# Designing a minibinder against a bacterial flavin reductase-like protein

The target was a bacterial protein containing a flavin reductase-like domain. Its site combined a helical patch with neighbouring loops and strands bearing aromatic and charged side chains.

Target sequence: MDHATTYLTKVDINSLQFNPCIEIGRNWMLITGGSPDAWNTMTASWGGMGHLWNKDVCFIFVRRNRHTWKFIQEGELFALSFFDASWKKALAYCGSVSGRDVDKTVETGLQPLALPGGSVTFRQARLVVECRKLYTGQIAPEGFLDPSLLDFYPEKQWHDMYVGEIIGLFSGRTE

Starting minibinder, 81 residues: DDDDDDDDDDGEENKIVEEIVKVLRKAIKKATSQESAKAIMKVIQFLHLRAKSKKAKEMAYDLLAYAFQYFNDHGLAGYYN

In silico complex, binder last:
Amino acid sequence: MDHATTYLTKVDINSLQFNPCIEIGRNWMLITGGSPDAWNTMTASWGGMGHLWNKDVCFIFVRRNRHTWKFIQEGELFALSFFDASWKKALAYCGSVSGRDVDKTVETGLQPLALPGGSVTFRQARLVVECRKLYTGQIAPEGFLDPSLLDFYPEKQWHDMYVGEIIGLFSGRTE
Amino acid sequence: DDDDDDDDDDGEENKIVEEIVKVLRKAIKKATSQESAKAIMKVIQFLHLRAKSKKAKEMAYDLLAYAFQYFNDHGLAGYYN
Repeated sequence: MDHATTYLTKVDINSLQFNPCIEIGRNWMLITGGSPDAWNTMTASWGGMGHLWNKDVCFIFVRRNRHTWKFIQEGELFALSFFDASWKKALAYCGSVSGRDVDKTVETGLQPLALPGGSVTFRQARLVVECRKLYTGQIAPEGFLDPSLLDFYPEKQWHDMYVGEIIGLFSGRTE
Repeated sequence: DDDDDDDDDDGEENKIVEEIVKVLRKAIKKATSQESAKAIMKVIQFLHLRAKSKKAKEMAYDLLAYAFQYFNDHGLAGYYN
């Protein structure tokens, strides 16, 4: 696996222009768990970026029935990868299938790269956020103040929540 | 060796897949439950995994991506979000 620093440039968070509602909610991201030797990725349109415990952090939500869940749960790191609009179809594909059944890199043409912290991203990524896990929780059924949101959980497949400290930020090419 | 361009002798598979895609596009737009969306996604996944021609694989790939986007936009992708 090639190294991310060959193709991506480390950037400072103070120079970042990032609206999480648009970048995550509308443009989506890939959440990648594991290491270069064993990793998995999934598409996500839910998440956040903020500041907590005097750290710059990301918030991710992962259902336990996802193939990627084990890689995130058992590892210390996860990576968020963002792409330009030309890769939206590939993200939709990654969200529609399991890495258990297909090789997503073969089907989409995404090329995996090893990040400096030991996580995995893709050469085609426009922006990459490498995170170290700080905290795990769950979106618990008892917490829903709006019961209509339970419609997203028809089999009670609740999300685990992970808070990760941003330990690396990388910018890539737009194509 | 598959370095060559498209193979046009897959015409029968491509014609069948085109008709299946038309039916499935209608089914996607009529779906109103998480369960029907999941069933439709599974059918498209099966089509994608079994397609042999380059064009049939691409049509199934495109439909799978379209269905995921449509169901996500309509709150019907609960099994996938």

The binder's helices 2 and 3 lay against the target's W28, K89, Y93, S96 and E107, while its C-terminal tail reached the target's W46, R63, R66 and H159. All structures and changes in binding came from computation, not measurement. Each trial was made on, and compared with, the working design, meaning the best one up to that point.

## The tail and helix 3

Trial 1 made G78H in the tail and was predicted to improve binding. Glycine had offered only a backbone hydrogen bond to target R63. Histidine kept it, added a hydrogen bond to the backbone of target D151 and rested against target F152, while binder N81 gained a hydrogen bond to target S45. A ring that can both pack and hydrogen-bond seemed well suited to this spot, and G78H was carried forward.

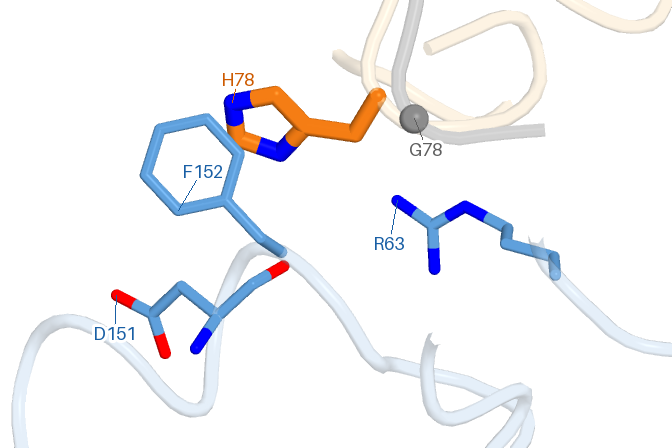
G78H beside target R63, D151 and F152, with the old residue in gray, the new side chain in orange and target residues in blue. The close-ups each come from a single predicted structure, whose polar contacts are dashed; the text follows the consensus of the predictions, so the two can differ.

Trial 2 combined Y61W in helix 3 with N81L at the C-terminus, and the result was expected to be a much weaker binder. Tryptophan stayed on target K89 and Y93, but traded packing on E107 and T108 for contact with A90 and a hydrogen bond to the E107 backbone. Leucine preserved the backbone bonds to target R63 and H159 but lost asparagine's contacts with target S45 and W46. Either substitution could have been responsible.

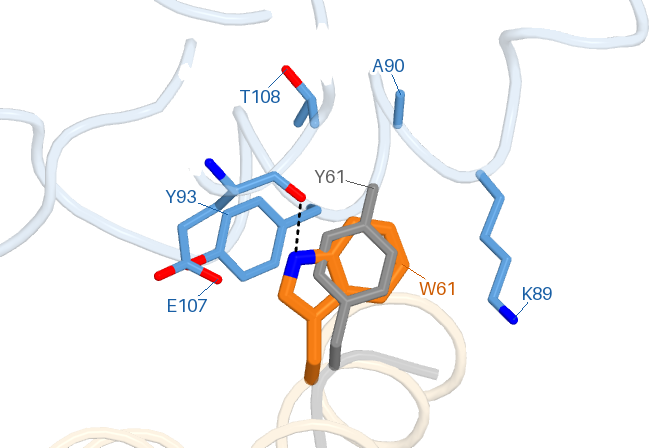
Y61W among target K89, A90, Y93, E107 and T108.

In trial 3, A65Q in helix 3 was predicted to impair binding severely. Alanine had sat against target K89. The glutamine could not be placed reliably, so its contacts offered no explanation, though a long polar side chain may simply have lacked room.

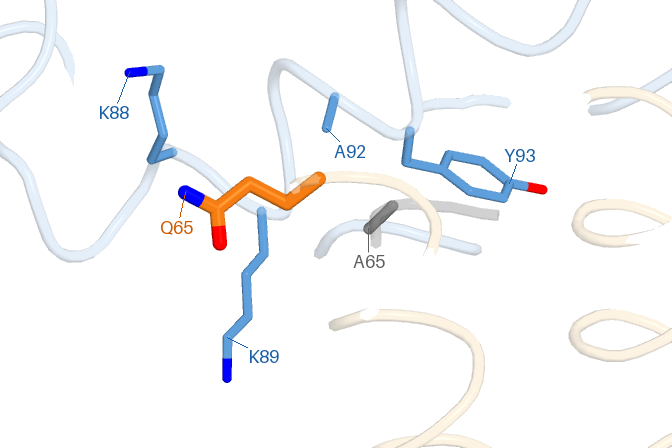
A65Q with target K88, K89, A92 and Y93.

## Helix 2

Trial 4, M41L in helix 2, left predicted binding about the same. Methionine had lain against target S96, which the shorter, branched leucine only grazed. That contact apparently contributed little, and the working design kept methionine.

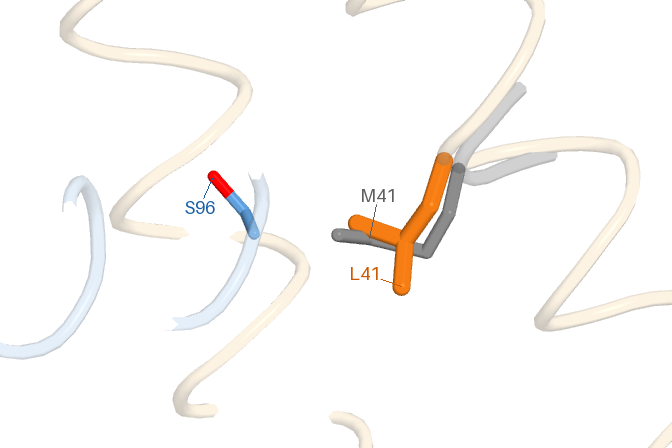
M41L next to target S96.

Trial 5 placed L49H further along the helix, giving what was expected to be a far weaker binder. Leucine had only brushed target D101 and V102, and histidine made no lasting contact. Although binder Q45 gained packing on target V97, the binder lost K38's salt bridge to target E155, H48's hydrogen bond to target Y93 and Y61's packing on target E107. The leucine may therefore have helped to seat the helices.

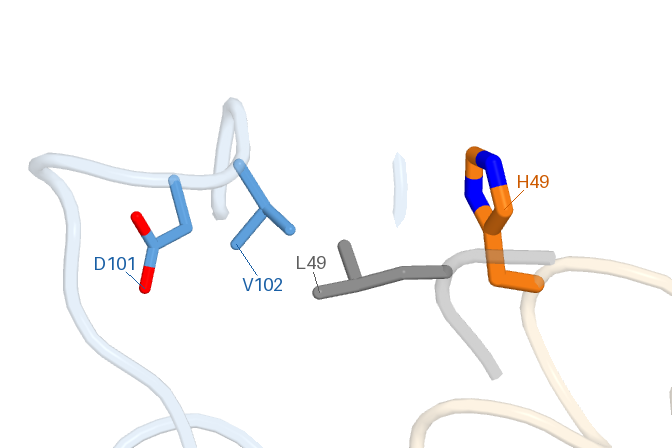
L49H near target D101 and V102.

## The helical face and the tail's tyrosines

Trial 6 paired K57E in helix 3 with Y80K in the tail and was predicted to impair binding. Binder K57 had no stable partner, but glutamate there brought a negative charge close to target E107. Lysine at binder position 80 retained the backbone hydrogen bond to target R66. Charge repulsion was a plausible cause, although its effect could not be separated from the loss of the tyrosine ring.

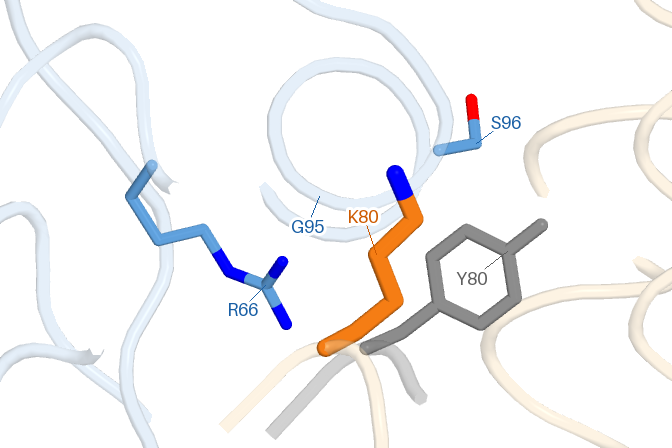
Y80K with target R66, G95 and S96.

Trial 7 made L64F and F68A in helix 3, and this design was expected to be a much weaker binder. Binder F68 had spanned target W28, A92, G95 and S96, whereas alanine scarcely reached A92 and S96. Binder F64 kept leucine's contacts with target Y93 and S96 and added V97. The binder's H78 gained contacts, but its M41, Q45 and H48 lost interactions with target S96 or Y93. Moving the ring by one helical turn probably left a hollow and disturbed helix 2.

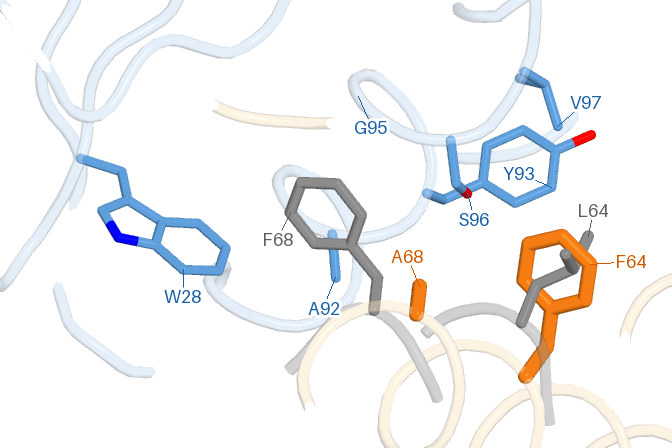
L64F and F68A against target W28, A92, Y93, G95, S96 and V97.

In trial 8, the tail substitution Y79F was predicted to impair binding. Tyrosine had packed against target P154 and E155 while its backbone bonded to target R66. Phenylalanine held none of these contacts, and new packing between binder Y80 and target S96 did not compensate. The hydroxyl may have helped orient the tail, though no specific bond accounted for that.

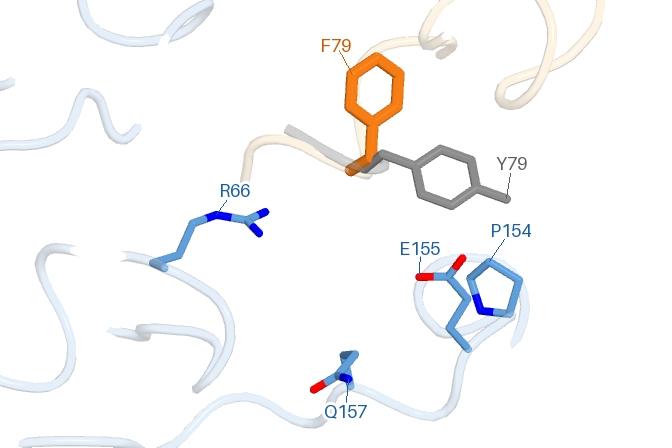
Y79F with target R66, P154, E155 and Q157.

Trial 9 brought together L49Y in helix 2 and A65T in helix 3, which were predicted to impair binding greatly. Tyrosine lost leucine's light contact with target D101 and V102, while threonine stayed on target K89 and also reached A92. Binder H48 lost its hydrogen bond to target Y93, and binder Y61 came away from target E107 and T108. This resembled L49H, but threonine's branched side chain, which suits helices less than alanine, could also have contributed.

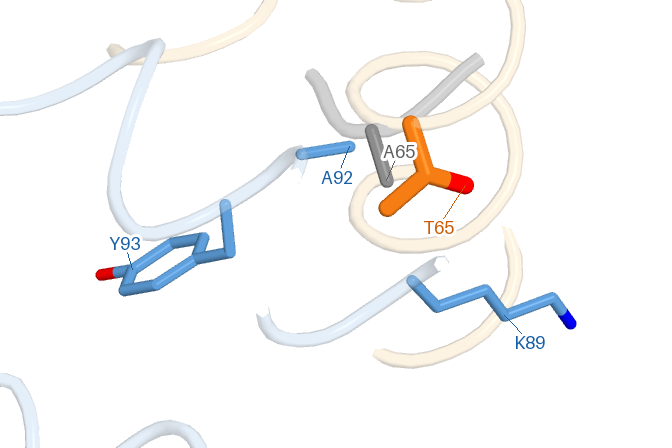
A65T beside target K89, A92 and Y93.

With K38N in helix 2, the design in trial 10 was expected to be a weaker binder. Lysine had formed a salt bridge with target E155, and the shorter, neutral asparagine found no regular partner. Reach and positive charge both seemed useful here.

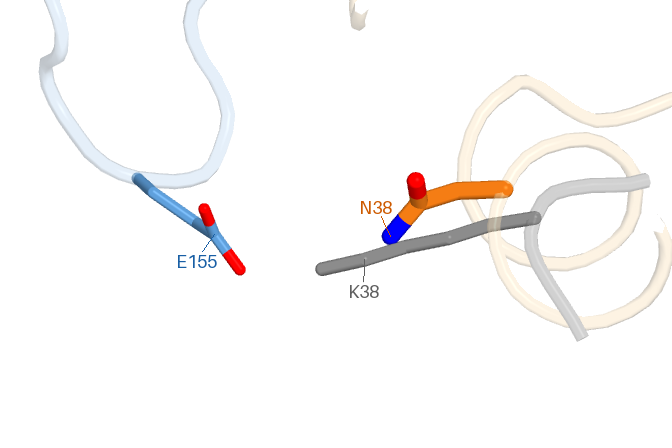
K38N and target E155.

Trial 11 tested Y61M in helix 3, and it was predicted to impair binding sharply. Tyrosine had covered target K89, Y93, E107 and T108, of which methionine retained only Y93 and T108. A flexible chain presumably could not replace a broad ring, which can also pack along the hydrocarbon parts of lysine and glutamate.

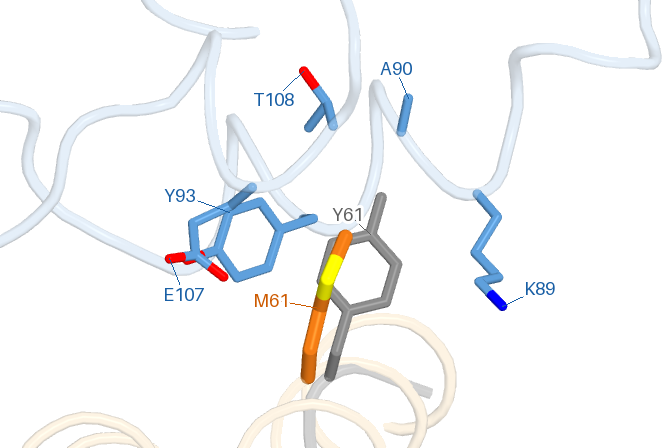
Y61M among target K89, A90, Y93, E107 and T108.

Trial 12 combined L49N in helix 2 with Y80H in the tail, and a much weaker binder was expected. Asparagine lost leucine's marginal contacts. Histidine kept the backbone bond to target R66 and added packing on target G95. Once again, binder H48 lost its bond to target Y93 and binder Y61 left target E107 and T108. Similar losses across three different replacements pointed toward binder L49, without ruling out a cost from Y80H.

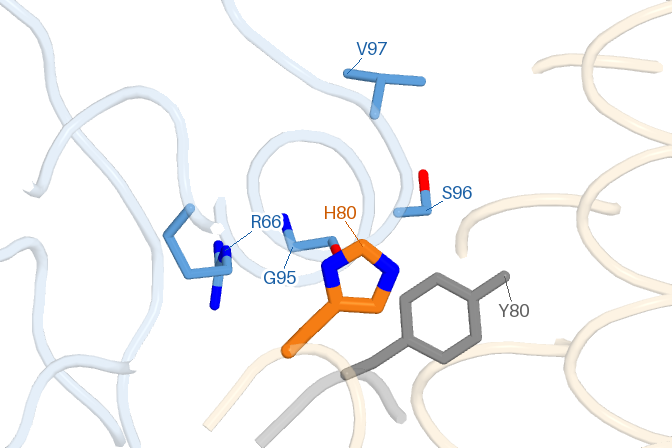
Y80H with target R66, G95, S96 and V97.

## Helix 3 and its neighbours, from target W28 to E107

Trial 13 made Q69M and N72H in helix 3, and the pair was predicted to improve binding. Both positions remained against target W28. Methionine also reached target A92, histidine formed a hydrogen bond to target S45, and binder K57 gained a salt bridge to target E107. A hydrophobic chain and an aromatic ring plausibly suited the tryptophan better than two amides, though neither was tested alone. Both joined G78H in the working design.

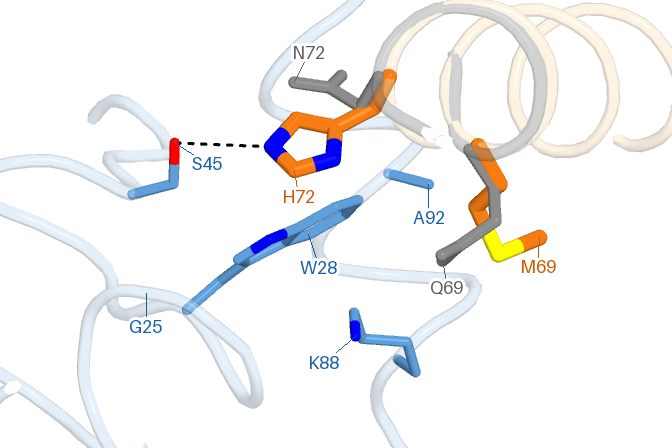
Q69M and N72H with target G25, W28, S45, K88 and A92.

In trial 14, L64G in helix 3 was predicted to impair binding severely. Leucine had rested on target Y93 and S96, and glycine held neither. Binder Q45 and H48 also lost their hydrogen bonds to those residues, despite some new packing along helix 2. Glycine probably left a cavity and may have loosened the helix.

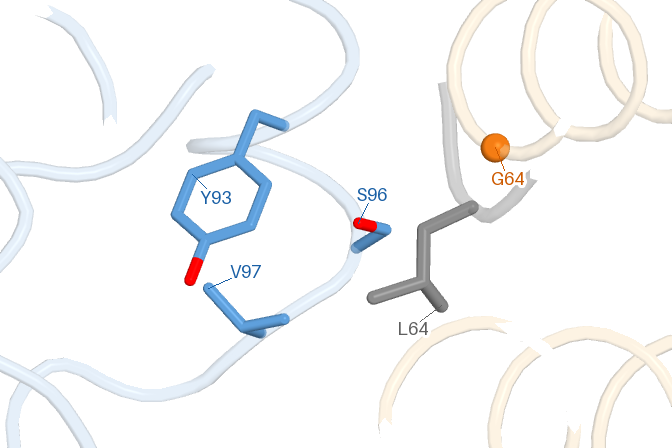
L64G opposite target Y93, S96 and V97.

Trial 15 paired A65L in helix 3 with N81Y in the tail, producing what was expected to be a far weaker binder. Leucine reached beyond target K89 to A92 and Y93, but binder K57 lost its salt bridge and binder Y61 lost packing on target K89 and E107. Tyrosine gave up asparagine's contacts with target S45, W46, R63 and H159 and merely skimmed R66. Crowding at either position could have explained the result.

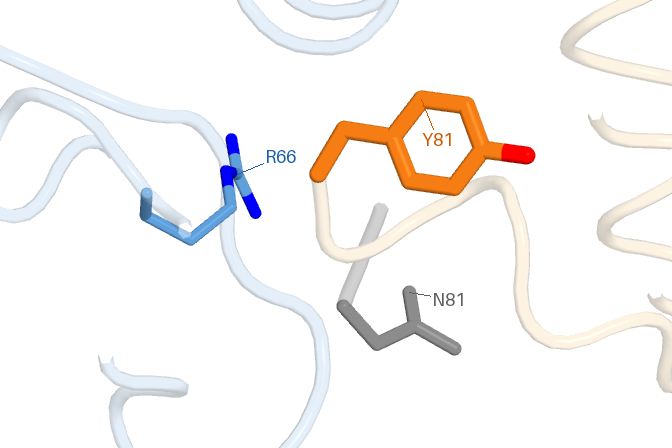
N81Y near target R66, with the old binder laid onto the new pose.

Trial 16, K57R in helix 3, was predicted to leave binding essentially unchanged. Arginine made the same salt bridge to target E107 as lysine, suggesting that either positive side chain would serve. The working design kept lysine.

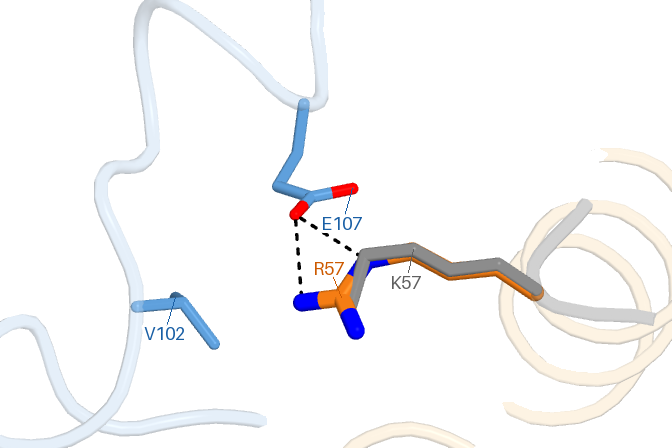
K57R with target V102 and E107.

Trial 17 combined Q45S in helix 2 with L64G in helix 3 and was predicted to impair binding greatly. Glutamine had hydrogen-bonded to the backbone of target S96, whereas serine only grazed target V97. Glycine again lost the packing on target Y93 and S96, and in the binder's tail H78 and Y79 lost contacts while N81 gained some. Since L64G alone had already carried a large predicted cost, the effect of Q45S remained unclear.

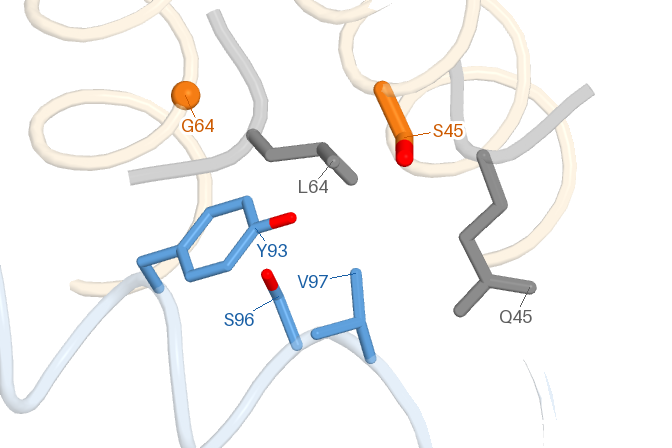
L64G and Q45S opposite target Y93, S96 and V97.

## The whole interface

The best design carried G78H, Q69M and N72H. It was expected to be a much stronger binder than the starting design, and its interface was modelled with confidence.

Final sequence: DDDDDDDDDDGEENKIVEEIVKVLRKAIKKATSQESAKAIMKVIQFLHLRAKSKKAKEMAYDLLAYAFMYFHDHGLAHYYN

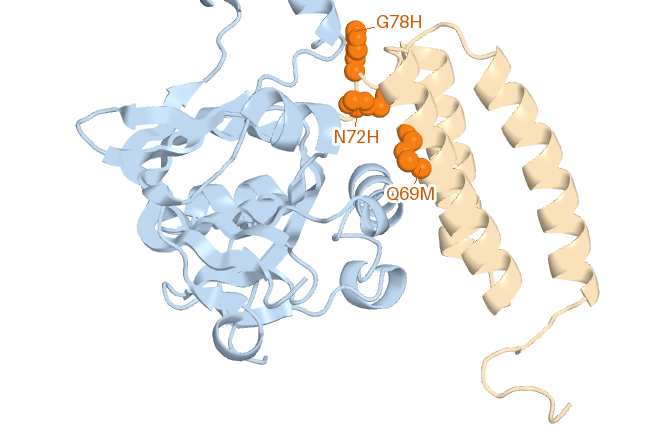
The final complex, with the target in pale blue, the binder in pale orange and side chains that differ from the start as orange spheres.

For this target, the predictions favored a closely fitted helix 3: tyrosine at binder position 61, leucine at 64 and a small alanine at 65 against target K89, Y93 and S96. They also favored phenylalanine at 68, methionine at 69 and histidine at 72 around target W28, although these were only changed in pairs. At the edges, they favored positive side chains at binder positions 38 and probably 57, facing target E155 and E107. Binder Q45 and H48 supplied hydrogen bonds, L49 seemed to support the arrangement indirectly, and position 41 accepted methionine or leucine.

In the binder's tail, the predictions favored side chains that combine packing with polarity: histidine at 78 by target D151 and F152, tyrosine at 79 by target P154 and E155, and probably asparagine at 81 by target S45 and W46. They argued against glycine at binder position 64, larger residues at 65 and the tested replacements for L49, Y61 and Y79. More tentatively, they disfavored a negative charge at 57, a small side chain at 68 and a bulky hydrophobic one at 81.